Scientist: The target is a carboxymuconolactone decarboxylase-like domain-containing protein from Ktedonobacterales: MHDQSPQSFQRLKDALLSGPGETSAALRQLLARQPDHLLRTPGESLDEALPAELKDYTTKVVTHAYKVMDQDVERLRAHGYTEQAIFEITVSVAFGAGDLCLTRGLAALEGATHAPEER

The starting nanobody, numbered sequentially, is: EVQLQESGGGLVQAGGSLRLSCAASGSTFSPNTTGWYRQAPGKQREVVAVIRDDGSTYYVDSVKGRFTISRDNAKNTVYLQMNSLKPEDTAVYYCNVKSLREGFYEEWGKGTLVTVSS

Backbone model:
């Protein structure tokens, strides 16, 4: 089927980052942008208002996802995040990381398939 | 813009009680989460107690049974009742609010010092 079409991918992105949820679309979109910032400028964030516990969690999801454990989730619960909010946060960060990988991979492929410019 | 003002801190002997207040002003106050955090000298800020808009609460283990968080929505004020205080409770206490539903919003108070003498 054609689920890989640009329109289908955009619908998935819109559902995850702009659809209804316990977290706002603005927060989910901000979180989805964090993987790009972490990989370009480690340790920096565009939004200083992002709570420290979310910065820590987001960094761990992006850089060491296999180390995310039940205690990381419980730490977020201690700050008042519900399980549903934590799920939405995690998916938003993971989608942003995956979208970044896809975009960079496709750009590299496009560059490699173009003839060098002679001027 | 929301402003948070803590009050009720001070010096108290071990075993005593204090009640902290956090009053909100400025804009419409409707946070998902309101909480009390504390920072002891030389330590990182830690969560103490949190109350969500559905009324559910969280307490760090070291204060369970001694501290109670509560909210008065009519006064836009959150309280922390601290009983059976210990020297380990000495810290600057901060009020915090977060909203996850209407954009993203976090604000901190300026802090109020609590000193518990032995």
């Amino acid at each position: 089927m054609h689920d890989q079409s640009p329109q289908s991918f955009q619908r998935l992105k819109d559902a995850l980052l702009s659809g209804p949820g316990e977290t706002s679309a603005a927060l989910r979109q901000l979180l989805a942008r964090q993987p790009d910032h972490l990989l370009r400028t480690p340790g920096e964030s565009l939004d200083e208002a992002l709570p420290a516990e979310l910065k820590d969690y987001t960094t761990k999801v992006v850089t060491h996802a296999y180390k995310v454990m039940d205690q990381d989730v419980e730490r977020l619960r201690a700050h008042g995040y519900t399980e549903q909010a934590i799920f939405e946060i995690t998916v938003s960060v993971a989608f942003g990381a995956g979208d970044l990988c896809l975009t960079r991979g496709l750009a590299a492929l496009e560059g490699a398939t173009h003839a060098p410019e002679e001027r | 813009e929301v402003q948070l003002q803590e009050s009720g801190g001070g010096l108290v002997q071990a075993g005593g009680s204090l009640r902290l207040s956090c009053a909100a002003s400025g804009s419409t106050f409707s946070p998902n989460t309101t909480g009390w955090y504390r920072q002891a000298p030389g330590k990182q800020r830690e969560v103490v107690a949190v109350i969500r808009d559905d009324g559910s609460t969280y307490y760090v283990d070291s204060v369970k049974g001694r501290f109670t968080i509560s909210r008065d929505n009519a006064k836009n004020t959150v309280y922390l009742q601290m009983n059976s205080l210990k020297p380990e409770d000495t810290a600057v206490y901060y009020c915090n609010v977060k909203s996850l539903r209407e954009g993203f919003y976090e604000e901190w108070g300026k802090g109020t010092l609590v000193t518990v003498s032995s």

Colleague: All structures and binding effects here are a model's predictions, presumably reasonable guesses, but not measurements.

Scientist: Could you check whether the binder swaps Leu100 to Ile and Gly103 to Asp, both in CDR3, give the target a stronger partner?

Colleague: Yes, a stronger one is predicted. Ile100 keeps the backbone pairing with target Ser24 and the packing on Tyr81, trading Thr23 for Leu27. Asp103 only brushes Ser24, but binder Arg101 gains a backbone hydrogen bond there, and binder Phe104 reaches target Leu30. The loop may fit the hydrophobic surface better. Both swaps enter the running best.

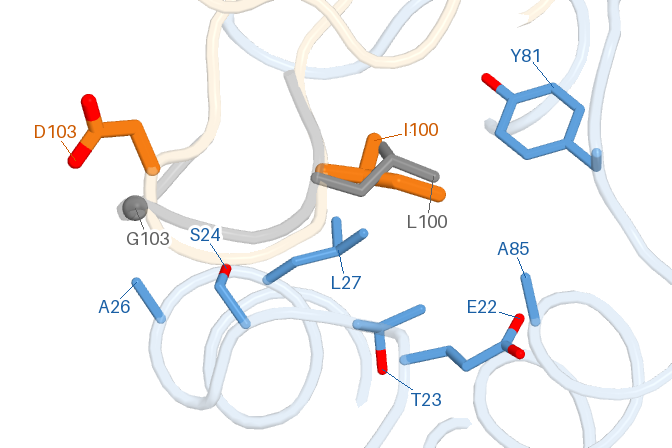
Leu100 to Ile and Gly103 to Asp near target Ser24, Leu27 and Tyr81, with old side chains gray, new ones orange and target residues blue. Dashes in these pictures mark polar contacts in a single prediction; a bond that most other predictions lack is treated as absent in the text.

Scientist: Would Tyr58 to Asn in CDR2, with Arg101 to Ser, disrupt binding?

Colleague: No, predicted binding is enhanced, and both carry forward. Tyr58 rests on target Ala78, whereas Asn58 hardly reaches it. Ser101 loses arginine's contact with target Glu22 but keeps the backbone bond to Ser24. These lighter contacts don't explain the gain.

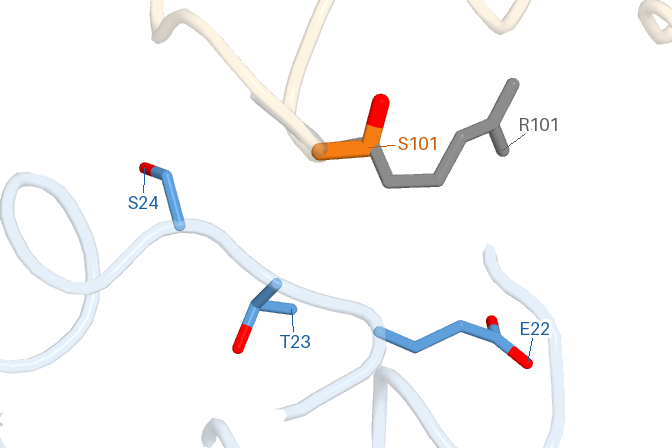
Arg101 to Ser beside target Glu22, Thr23 and Ser24.

Scientist: Do Asn58 to Arg and Ser101 to Gln do anything to binding at all?

Colleague: Not really, they're neutral in the model, so the running best stands. Arg58 adds a salt bridge to target Glu74 and leans on Arg77, while Gln101 retains the Ser24 backbone bond. Perhaps the charge pair barely repays the cost of displacing water.

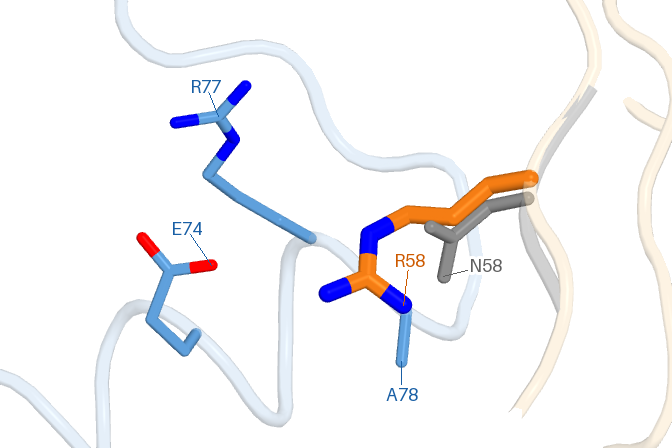
Asn58 to Arg with target Glu74, Arg77 and Ala78.

Scientist: Is binding impaired by Ser101 to Asp and Phe104 to Asp?

Colleague: Yes, severely in the prediction, with no reliable placement of the binder. Phe104 normally covers target Leu27, Leu30, Ala49, Leu50 and Pro51. A small, charged side chain probably suits that greasy patch poorly, though Asp101, near target Glu22, may contribute.

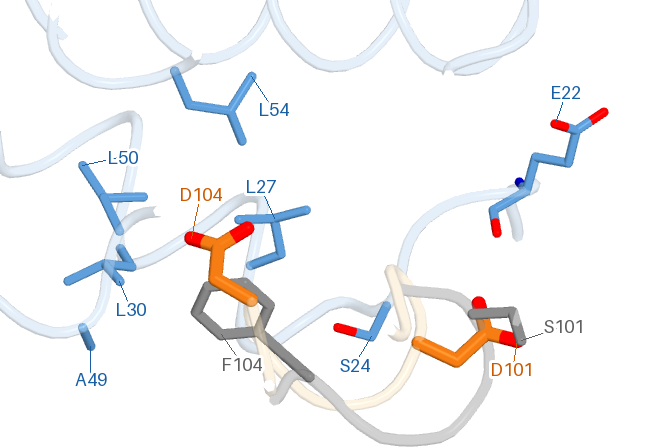
Phe104 to Asp and Ser101 to Asp, laid onto the earlier pose, near target Glu22, Leu27 and Leu30.

Scientist: Do Ser101 to Leu and Glu106 to Val make a stronger partner than the running best?

Colleague: No, a much weaker one is expected. Val106 keeps the contact with target Pro51 and removes a negative charge near Glu53, which sounds helpful. But Leu101 touches target Glu22 without serine's backbone bond to Ser24, and binder Ile100 leaves target Tyr81. CDR3 may be slipping out of position.

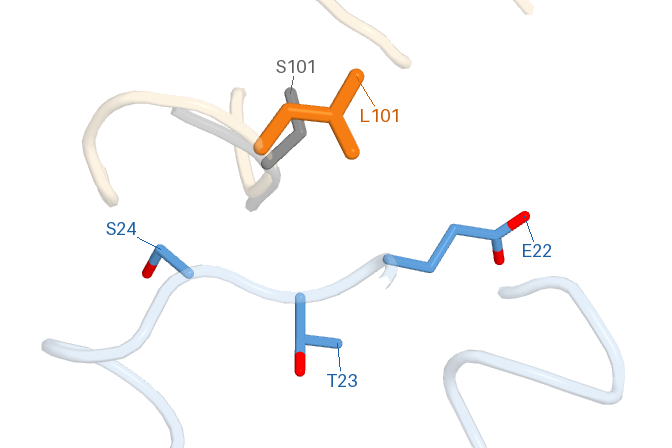
Ser101 to Leu alongside target Glu22, Thr23 and Ser24.

Scientist: Would Pro31 to Ile and Thr33 to Ile, in CDR1, disrupt binding?

Colleague: No, they enhance computed binding and join the running best. Position 31 has no lasting target contact either way. Ile33 extends threonine's packing on target Gly80 to Tyr81, plausibly because it is larger and wholly nonpolar. On the binder, Val50 also reaches target Gly80, and Asp103 forms a hydrogen bond with Ser24. An indirect effect of replacing proline remains possible.

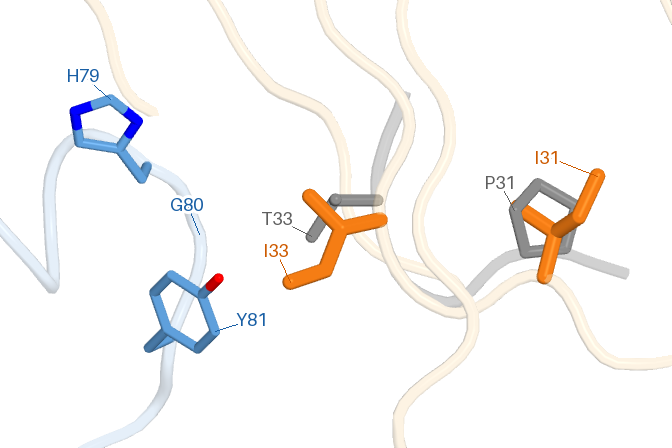
Thr33 to Ile and Pro31 to Ile, shown with target His79, Gly80 and Tyr81.

Scientist: Do Val50 to Leu, in CDR2, and Ser101 to His change binding at all?

Colleague: Yes, the model suggests they weaken it. Where Ser101 now only grazes the target, His101 hydrogen-bonds to the Glu22 and Ser24 backbones. However, Leu50 keeps target His79 but loses Gly80. Binder Arg52 also loses its hydrogen bond to Gly80, and Ile33 leaves target Tyr81. The longer leucine may crowd this loop.

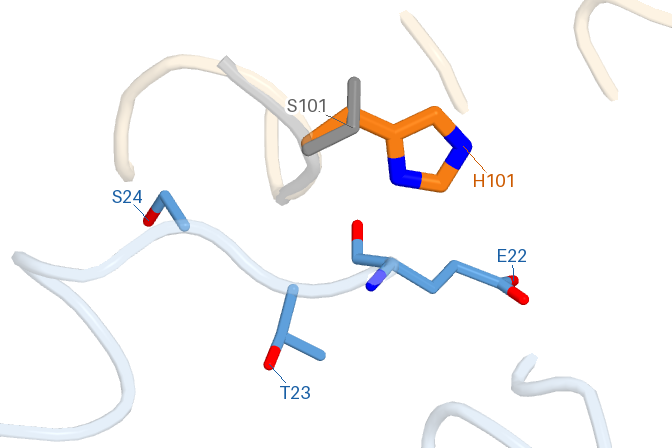
Ser101 to His next to target Glu22, Thr23 and Ser24.

Scientist: Is binding impaired by Arg52 to Leu and Glu106 to Lys?

Colleague: Yes, predicted binding suffers badly. Leucine cannot reproduce arginine's hydrogen bond to the target's Gly80 backbone. It also leaves Thr82 and ends up skimming Ser24 and Leu27, suggesting a shifted binder. Lys106 might seem suited to target Glu53, yet it finds no stable contact, even with Pro51.

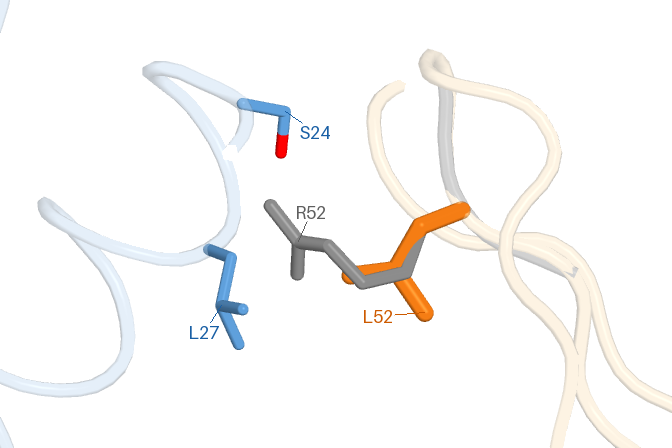
Arg52 to Leu near target Ser24 and Leu27, with the old binder laid onto the new pose.

Scientist: Could you check whether Arg52 to Lys and Phe104 to Tyr give a stronger partner?

Colleague: No, the modelled partner is weaker. Lys52 touches target Gly80 but loses the hydrogen bond and the Thr82 contact, so positive charge alone seems insufficient. Tyr104 gains target Ala26 while giving up Leu50 and Pro51, perhaps shifting to accommodate its hydroxyl.

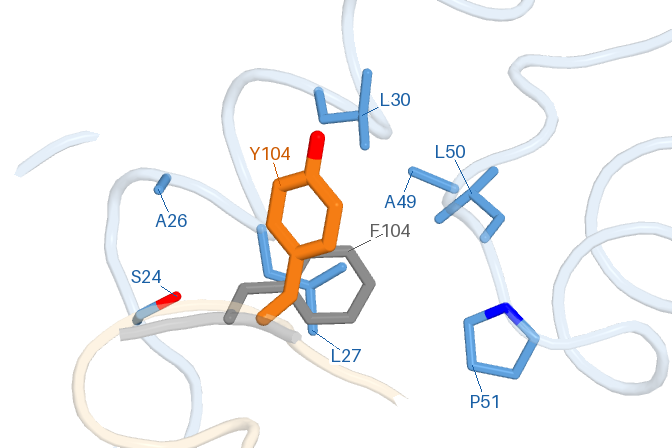
Phe104 to Tyr among target Ala26, Leu27, Leu30, Leu50 and Pro51.

Scientist: Would Val50 to Gln and Ile100 to Asn disrupt binding?

Colleague: Yes, heavily in the model, which cannot settle on a convincing complex. Val50 ordinarily lies against target His79 and Gly80, and Ile100 against Leu27 and Tyr81. Both become amides, which are probably costly to bury without hydrogen-bond partners.

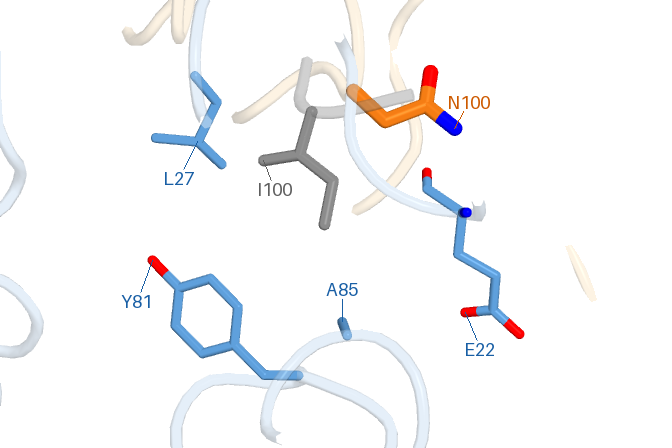
Ile100 to Asn, overlaid on the earlier pose, by target Leu27, Tyr81 and Ala85.

Scientist: Does Val50 to Gln do anything when paired with Ser101 to Tyr?

Colleague: Yes, expected binding again falls sharply. Gln50 still touches target His79 and Gly80, and Tyr101 adds hydrogen bonds with Glu22 and the Ser24 backbone, so the contacts don't explain it. Glutamine is the common suspect in these two variants, though it never appears alone.

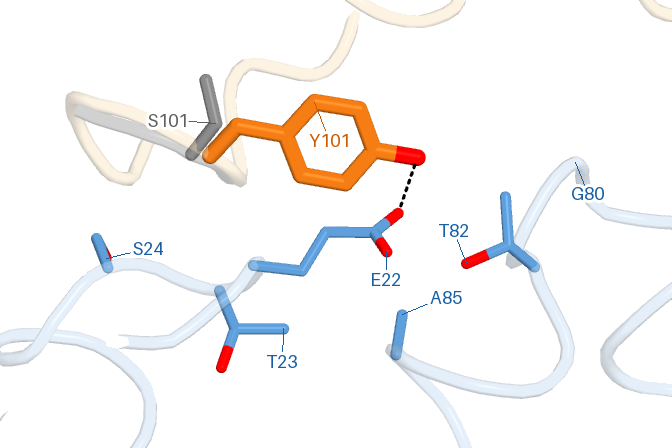
Ser101 to Tyr with target Glu22, Thr23 and Ser24.

Scientist: Is binding impaired by Asn58 to Phe and Ile100 to Trp?

Colleague: Yes, it is predicted to be impaired. Phe58 firms up the contact with target Ala78. Trp100 retains Ser24 and Tyr81, exchanging Leu27 for Thr23 and Ala85. Meanwhile, binder Ile33 loses target Tyr81 and binder Val50 loses Gly80, so the added bulk may push its neighbours away.

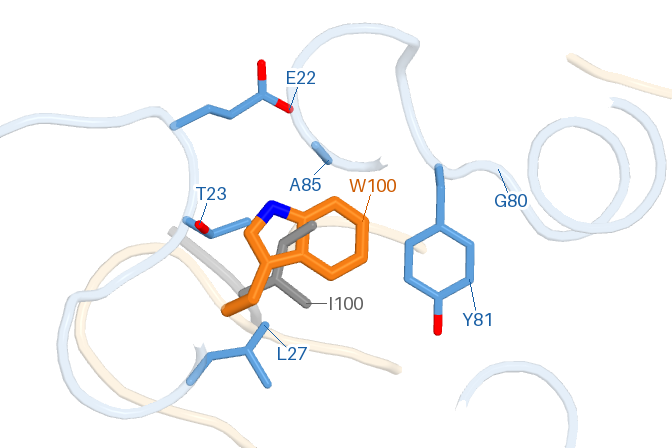
Ile100 to Trp amid target Thr23, Leu27, Tyr81 and Ala85.

Scientist: Does Asn58 to Phe with Lys98 to Asn give the target a stronger partner?

Colleague: No, a far weaker one by prediction, without a trustworthy bound arrangement. In CDR3, Lys98 lies along target Pro51 and Tyr81 and forms a salt bridge with Glu53. Short, neutral asparagine probably cannot do both jobs. Since the previous Phe58 variant still docks, Asn98 is the likelier cause.

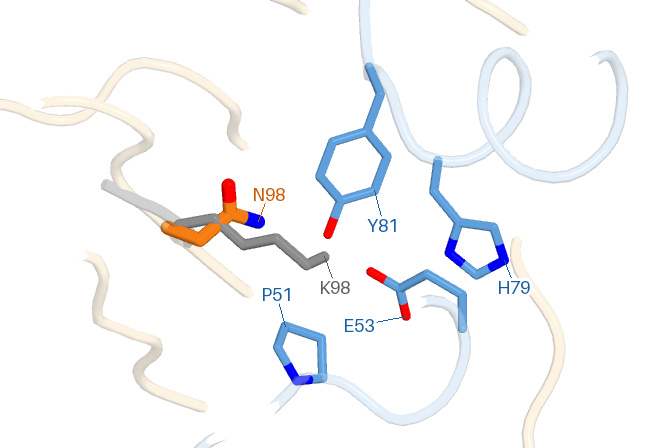
Lys98 to Asn, placed on the earlier pose, near target Pro51, Glu53 and Tyr81.

Scientist: Would Ile33 to Glu and Phe104 to Tyr disrupt binding?

Colleague: Yes, the computed loss is large, and the binder's position becomes uncertain. Glu33 brings charge to where isoleucine meets target Gly80 and Tyr81. Tyr104 adds polarity at the leucine patch, but the earlier variant carrying it still docks, which points toward the glutamate or the combination.

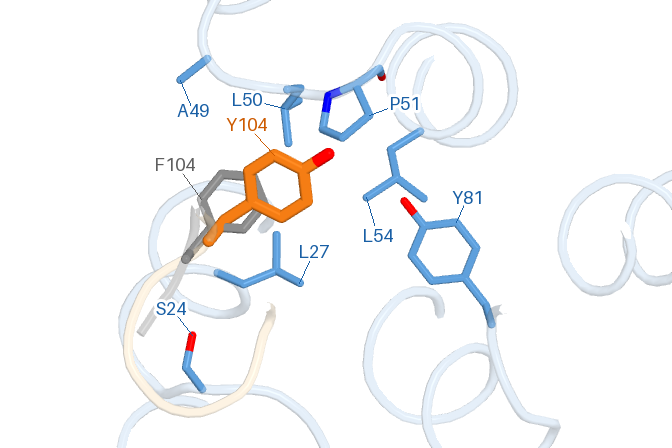
Phe104 to Tyr, superimposed on the earlier pose, with target Leu27, Leu50 and Pro51.

Scientist: Do Asn58 to Ser and Glu106 to Tyr affect binding at all?

Colleague: Not really, the forecast is neutral, leaving the running best unchanged. Ser58, like asparagine, scarcely meets target Arg77 and Ala78. Tyr106 spreads from target Pro51 onto Ala49 and Leu50, hydrogen-bonding to the Leu50 backbone. Binder Phe104 loses Ala49, so the rings may partly compete for one surface.

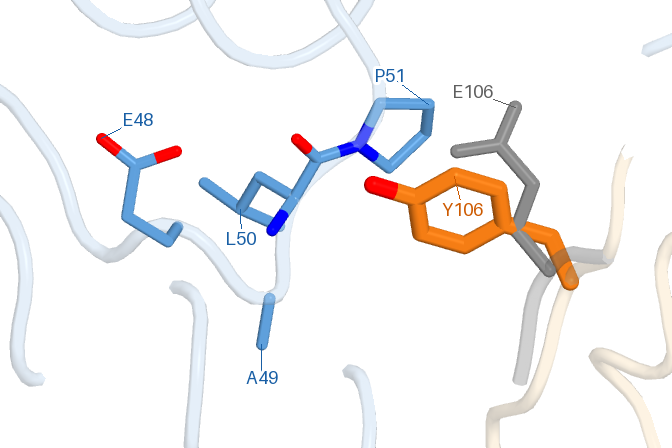
Glu106 to Tyr beside target Ala49, Leu50 and Pro51.

Scientist: Is binding impaired by Val50 to Ile and Phe104 to Trp?

Colleague: Yes, the model has it impaired. As with leucine, Ile50 keeps target His79 but loses Gly80, and binder Arg52's hydrogen bond disappears. Trp104, despite its size, drops target Leu30 and Leu50. Both sites may already be comfortably filled.

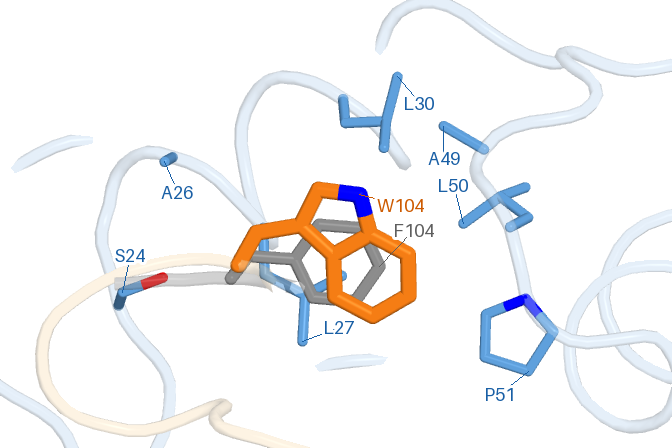
Phe104 to Trp near target Leu27, Leu30, Leu50 and Pro51.

Scientist: Could you check whether Arg52 to Trp and Lys98 to Arg make a stronger partner?

Colleague: No, a much weaker one is predicted, with no dependable docking. Trp52 puts a rigid ring where arginine reaches the target's Gly80 backbone. Arg98 preserves the charge facing target Glu53, but its broader tip may fit poorly by Pro51 and Tyr81. Either could be responsible.

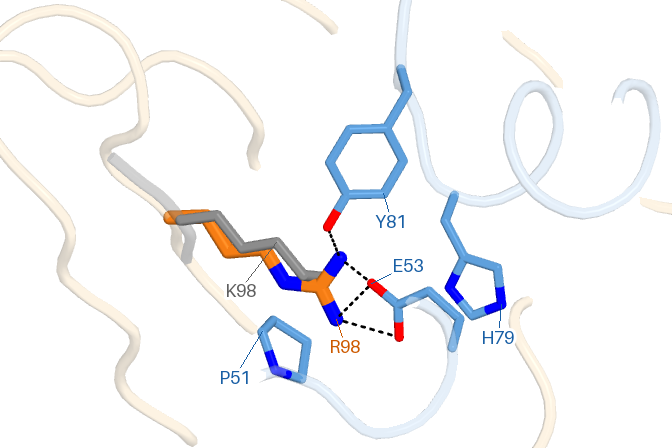
Lys98 to Arg, set onto the earlier pose, among target Pro51, Glu53 and Tyr81.

Scientist: Which design is best overall?

Colleague: The one carrying Ile31, Ile33, Asn58, Ile100, Ser101 and Asp103. It is predicted to bind far better than the start, with a confidently modelled interface: EVQLQESGGGLVQAGGSLRLSCAASGSTFSINITGWYRQAPGKQREVVAVIRDDGSTNYVDSVKGRFTISRDNAKNTVYLQMNSLKPEDTAVYYCNVKSISEDFYEEWGKGTLVTVSS

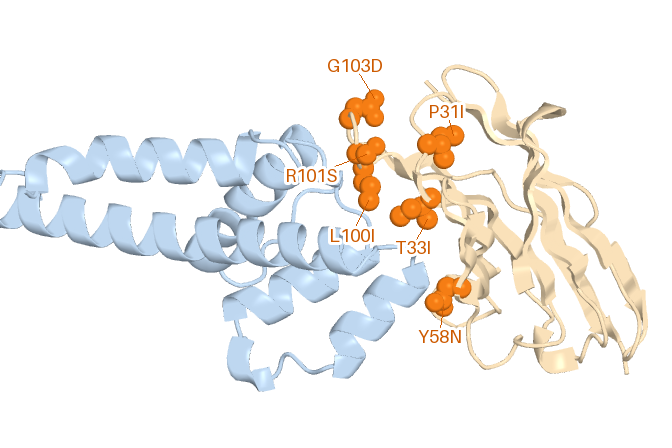
The final complex, target pale blue and binder pale orange, with side chains that differ from the start as orange spheres.

Scientist: What does this target want from a binder?

Colleague: The predictions favor closely fitted hydrophobic side chains with well-placed polar anchors, though paired swaps make individual preferences inferences. Around the target's stretch from Ala78 to Thr82, they favor Ile33, compact Val50 and hydrogen-bonding Arg52, supported by framework Tyr37 and Val47 at target His79.

In CDR3, they favor Lys98 bridging to target Glu53, Ile100 against Leu27 and Tyr81, and Phe104 across the leucine and proline patch. Binder Ile100 and Asp103 also hydrogen-bond to target Ser24. Positions 58, 101 and 106 accept some variation, but extra contacts there bring no clear predicted gain.

The predictions argue against polar or charged replacements at Ile33, Val50, Ile100 and Phe104, against extra bulk at 50, 100 and 104, and against replacing Arg52 or Lys98, even with the same charge.